Recognition of a phenylalanine--tRNA ligase B5 domain by an antibody Fv

The surface covered by this antibody Fv consisted mainly of an arginine-rich loop and the largely acidic helix that follows it. Both belong to the B5 domain of the phenylalanine--tRNA ligase beta subunit from Oceanobacillus iheyensis. All structures and effects on binding described here were computed, not measured in a laboratory.

Target sequence: KSTKEVKVPLTQVNQRLGMELTEKDVQSVLNRLKFDFDQDGHTFIVHVPTRRRDITIFEDMLEEIIRIHGYDHLPY

Starting Fv: VH: EVQLVESGGGLVQPGRSLRLSCTASGFSVSSYIMDWVRQAPGKGLEWVAEIGNEGVVTHTEYAESVKGRFTISRDDSKSIVYLQMNSLRTEDTALYYCTRESTYYDGGKKYLYMDVWGKGTTVTVSS VL: DIQMTQSPSSVSASVGDRVTITCRASQSVRSNVNWYQQKPGKAPKLLIYKASTLQSGVPSRFSGSGSGTDFTLTISSLQPEDFASYFCQQARFGPITFGGGTKVEME

Residues are numbered sequentially along each chain, not by an antibody convention. Binder residues carry the prefix VH or VL, and those without a prefix belong to the target.

In the starting complex, R53 of the target loop formed salt bridges with VH E50 and VH E101, lay against VH L112 and VL I96, and was hydrogen-bonded to the backbone of CDR-L3. Its neighbor D54 paired with VL R30 and VL R92, while CDR-H3 reached the helix at D60 and E63. Each mutant was made from, and compared with, the best design up to that point, called the parent sequence.

With the replacement VL G94S in CDR-L3, the predicted association with the target improved. Glycine had offered only a main-chain hydrogen bond to the backbone of R51. Serine kept that bond and also rested against R51 and R53, which suggests that a small side chain filled unused space beside the loop. This mutant became the parent sequence.

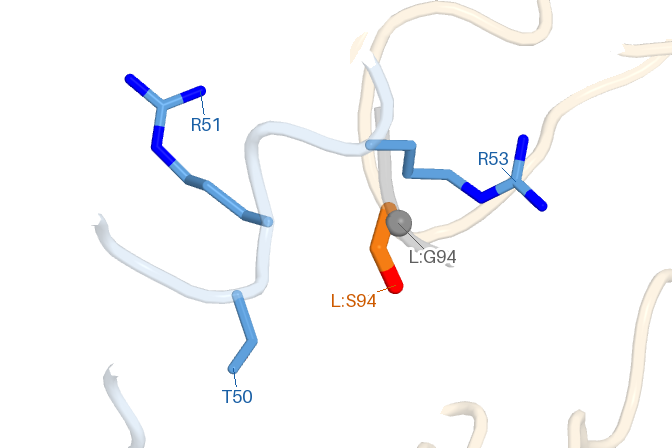
VL G94S beside target T50, R51 and R53, with the old side chain in gray, the new one in orange and the target's residues in blue. Each close-up shows one of several predicted models, with close polar atoms joined by dashes; some don't hold up in repeat predictions, and the text doesn't count them.

For VH G108F together with VL A91V, the model indicated improved binding. In CDR-H3, the glycine had merely grazed E63, whereas phenylalanine lay across the helical residues R16, L17, E59, L62 and I66. VL V91 made the same backbone hydrogen bond to R53 as alanine had. Elsewhere, VH Y105 gained contact with I57, while VH E61 lost its hydrogen bond to T50 and VH K109 its packing against E63. Burial of the ring on a partly hydrophobic patch is the likeliest explanation, although the replacements were not tested separately. Both were carried forward.

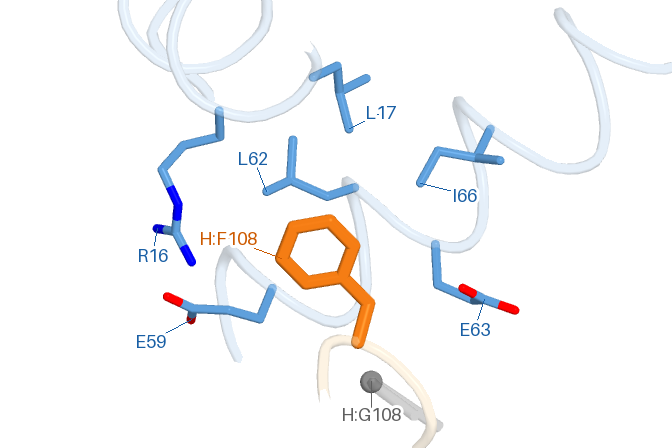
VH G108F with target R16, L17, E59, L62, E63 and I66.

The VL F93D mutant was expected to bind more weakly than the parent sequence. The CDR-L3 phenylalanine had leaned on R52, but aspartate only skimmed R51, R52 and R53 and formed no salt bridge. VL R92 moved against R52 and lost its pairing with D54. A complementary charge on so short a side chain apparently could not make up for the ring, and phenylalanine was retained.

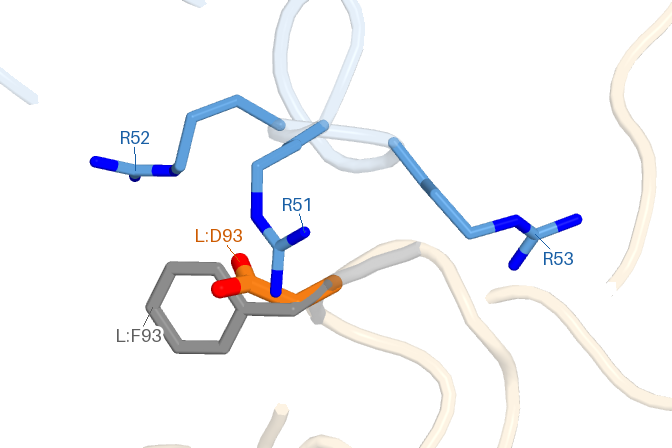
VL F93D with target R51, R52 and R53.

With VH Y105Q, the Fv was predicted to bind far less avidly. This CDR-H3 tyrosine had covered I57 and D60, where the loop meets the helix, and had hydrogen-bonded to D60. Glutamine hardly reached either. VH K110 also lost contacts with R53 and D54, and gains at K4 and T50 did not compensate. Glutamine can donate hydrogen bonds, but it probably lacked the reach and flat surface needed here. The replacement was dropped.

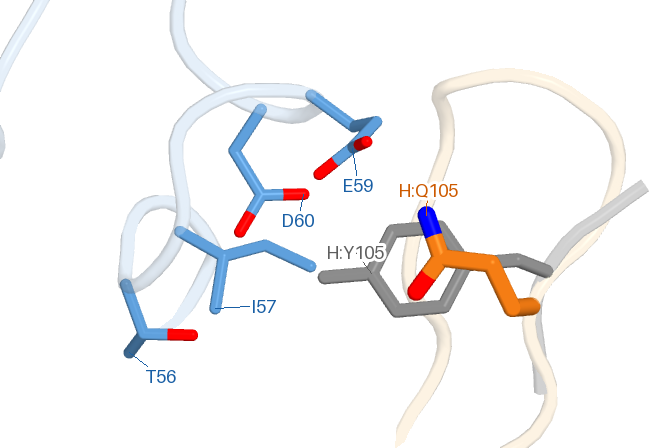
VH Y105Q with target T56, I57, E59 and D60.

Owing to VH F108Y and VL I96L, the modelled complex weakened greatly. No reliable arrangement of the partners emerged, so new contacts could not explain the result. The added hydroxyl may have been unwelcome near L17, L62 and I66, or the differently branched leucine in CDR-L3 may have fitted poorly against R53. Neither replacement was kept.

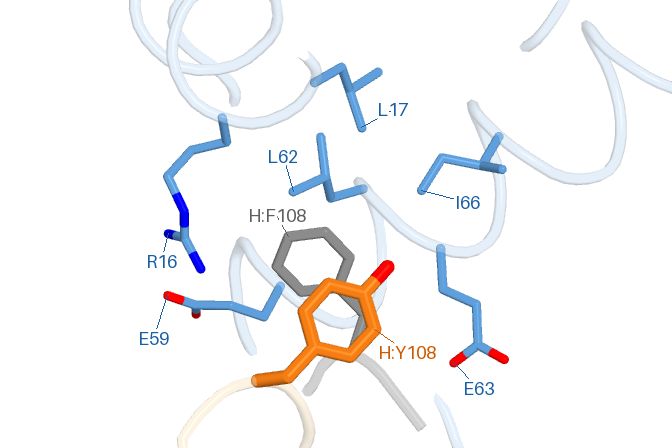
VH F108Y with target R16, L17, E59, L62, E63 and I66.

The pair VH G108F-reverting F108G and VL F93E fell far short of the parent sequence in predicted binding. Glycine vacated the helical patch, leaving only glancing contact with E59 and E63. The glutamate, unlike the earlier aspartate, maintained packing against R52 and formed a salt bridge with R51. These contacts point to the missing VH ring as the main cost, without excluding a contribution from the glutamate. The parent sequence stood.

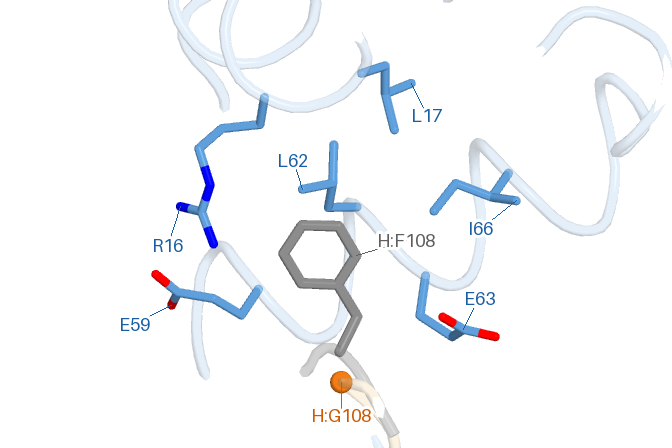
VH F108G with target R16, L17, E59, L62, E63 and I66.

With VH K110H and VL R30K, the computed association deteriorated sharply. The CDR-H3 lysine had spanned loop and helix, hydrogen-bonding to the R53 backbone and T56, lying against D54 and pairing with D60. Histidine rested only on I57, and VH Y105 lost its hold on I57 and D60. In CDR-L1, the new lysine gave up packing against R67 but kept the salt bridge to E64 and added one to E63. The disruption thus appeared greater on the VH side, and both replacements were discarded.

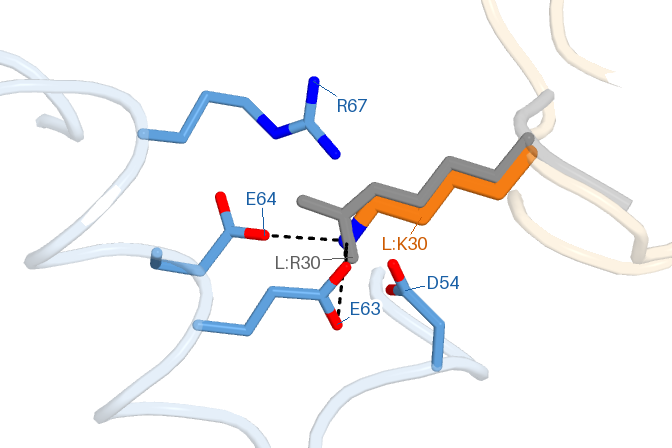
VL R30K with target D54, E63, E64 and R67, the old binder laid onto the new pose.

For VH L112M, the model indicated improved binding. Leucine at this CDR-H3 position had contacted R53, and methionine extended that contact to D54. Its longer, flexible chain presumably followed the loop more closely. VH E54 also met K4, VH E61 regained its hydrogen bond to T50, and VH K109 again lay against E63. The mutant became the parent sequence.

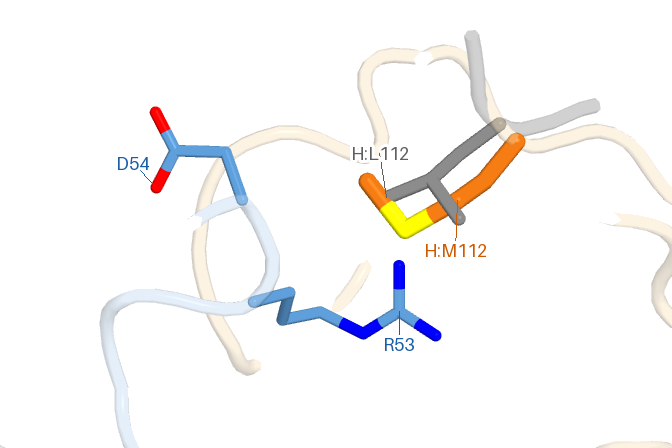
VH L112M with target R53 and D54.

The mutant carrying VL R30D and VL F93M was expected to bind more weakly than the parent sequence. Although close to the positive R52 and R67, the arginine had formed salt bridges with D54 and E64. Aspartate put a negative charge beside those same carboxylates. Methionine preserved contact with R52 and added R51, so the charge reversal seems the more probable cause. Neither was adopted.

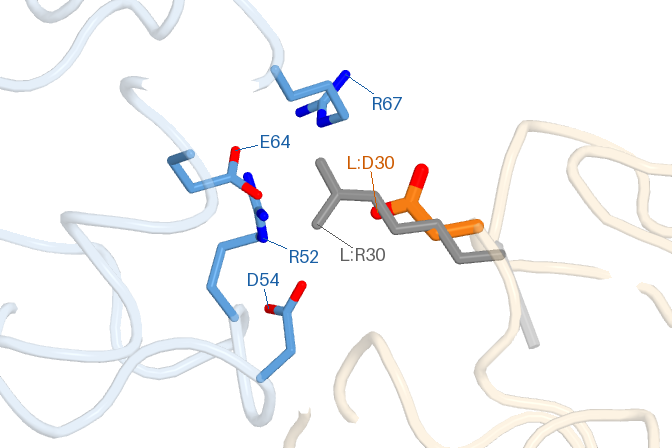
VL R30D with target R52, D54, E64 and R67.

With VL V91E, the Fv was predicted to bind about as avidly as before. Both residues hydrogen-bonded to R53 through the main chain, and glutamate found no salt bridge despite the arginines of the target loop. A contact made by the backbone would plausibly tolerate such an exchange. Valine stayed in the parent sequence.

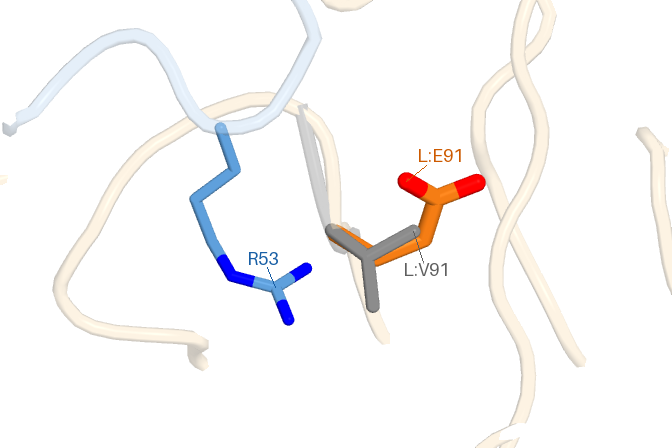
VL V91E with target R53.

Owing to VL V91I and VL R92Y, the modelled complex weakened. Both CDR-L3 positions kept their backbone bonds to R53. Tyrosine still lay against D54 and added a hydrogen bond to R52, but could not reproduce the arginine's salt bridge with D54. The pairings of VL R30 with D54 and VH K109 with E63 also disappeared, as did the bond from VH K110 to the R53 backbone. Lost charge pairing probably outweighed any relief of repulsion near R52, and the mutant was set aside.

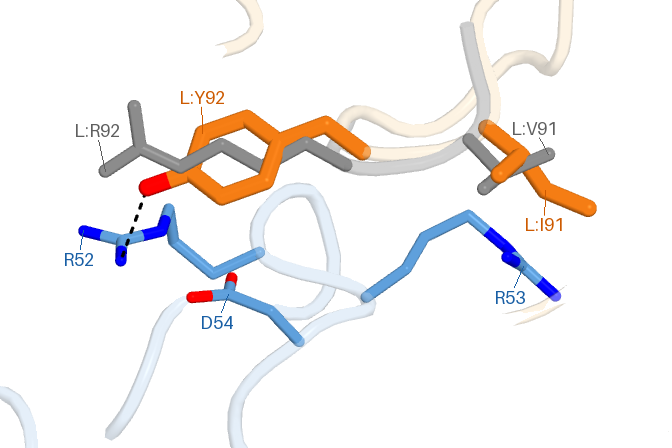
VL R92Y and VL V91I with target R52, R53 and D54.

The replacement VL I96W underperformed the parent sequence by a wide margin in the prediction. Isoleucine had sat against R53, whereas the tryptophan mutant could not be placed on the target with confidence. The indole may have been too bulky for the crowded surroundings of R53, though no contacts were available to confirm this. Isoleucine was retained.

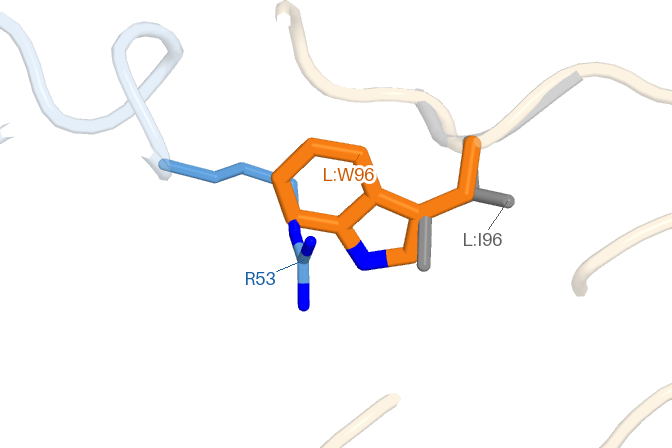
VL I96W with target R53, the mutant laid onto the pose of the parent sequence.

With VH Y105L, the predicted association deteriorated severely. Leucine scarcely brushed I57 and D60 and had no hydroxyl to offer the carboxylate. VH K109 lost its salt bridge to E63, and VH K110 its bond to the R53 backbone. Since neither polar glutamine nor aliphatic leucine had served, the site seemed to favor the combination of ring and hydroxyl in tyrosine, which was kept.

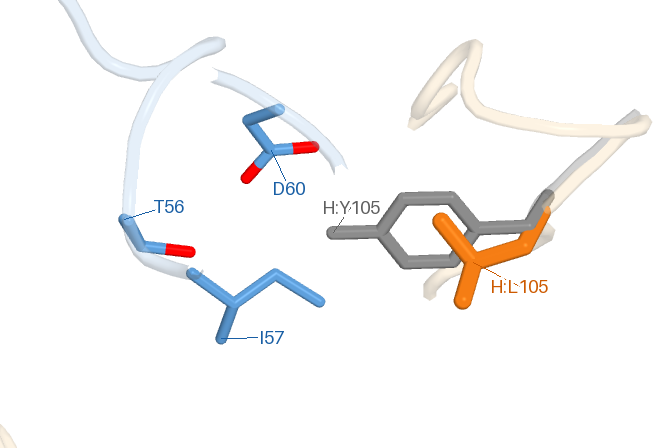
VH Y105L with target T56, I57 and D60.

For VL R92T, the model indicated impaired binding. Threonine preserved the backbone bond to R53 and the packing against D54, but the salt bridge to D54 was gone, and VH F108 and VH K109 lost contact with E63. As with the tyrosine mutant, the result suggested that a positive charge here was worth its proximity to R52. The parent sequence was unchanged.

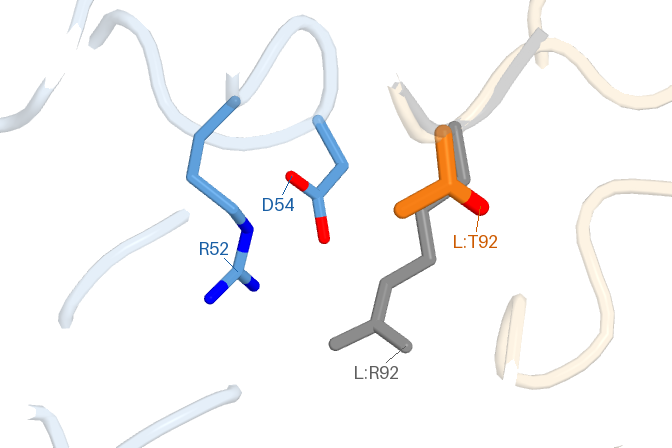
VL R92T with target R52 and D54.

The VH K110S mutant was expected to bind far more weakly than the parent sequence. Serine hydrogen-bonded to T56 and D60 but no longer reached the R53 backbone or D54. The Fv shifted on the target, separating VH Y105 from D60 and VH F108 from E59. VH Y105 had also been disturbed in the histidine mutant, so the long lysine may have helped to position its CDR-H3 neighbors. Serine was not adopted.

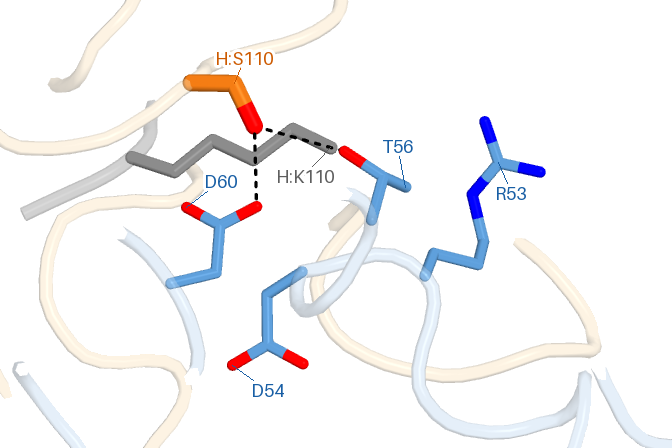
VH K110S with target R53, D54, T56 and D60.

The best design of the series carried VH G108F, VH L112M, VL A91V and VL G94S, and it was predicted to bind far better than the starting Fv.

Final Fv: VH: EVQLVESGGGLVQPGRSLRLSCTASGFSVSSYIMDWVRQAPGKGLEWVAEIGNEGVVTHTEYAESVKGRFTISRDDSKSIVYLQMNSLRTEDTALYYCTRESTYYDGFKKYMYMDVWGKGTTVTVSS VL: DIQMTQSPSSVSASVGDRVTITCRASQSVRSNVNWYQQKPGKAPKLLIYKASTLQSGVPSRFSGSGSGTDFTLTISSLQPEDFASYFCQQVRFSPITFGGGTKVEME

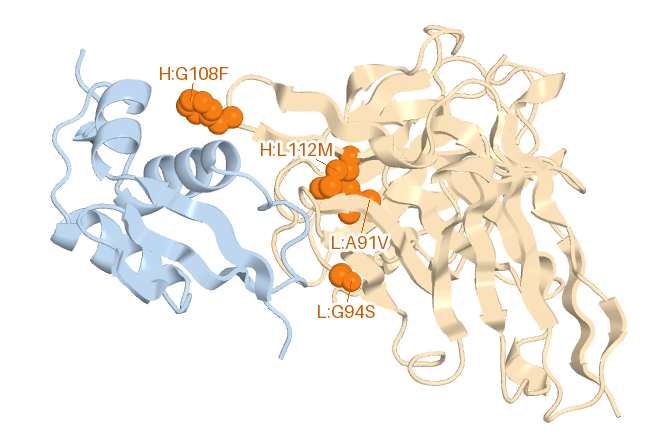
The whole final complex, with the target in pale blue, the binder in pale orange and the side chains that differ from the start as orange spheres.

The predictions favored a binder that enclosed the target loop and also covered the adjacent helical surface. Around R53, this meant the carboxylates of VH E50 and VH E101, backbone hydrogen bonds from CDR-L3, and close packing by VH M112, VL S94 and VL I96. The acidic residues D54, E63 and E64 were met by the positive side chains of VL R92, VH K109 and VL R30, while VH K110 supplied a long hydrogen-bond donor to the loop. Aromatic rings were favored at VH 105, as tyrosine over I57 and D60, at VL 93 against R52, and, on the evidence of paired replacements, at VH 108, as phenylalanine over L17, L62 and I66.

The predictions disfavored shortening VH K110, removing those rings, neutralizing or reversing the charges facing D54, and placing tryptophan at VL 96. Acidic replacements in CDR-L3 brought no predicted gain despite the nearby arginines, although VL 91 tolerated one. On this surface, charge appeared to help only when the side chain also had the length and shape to meet its partner.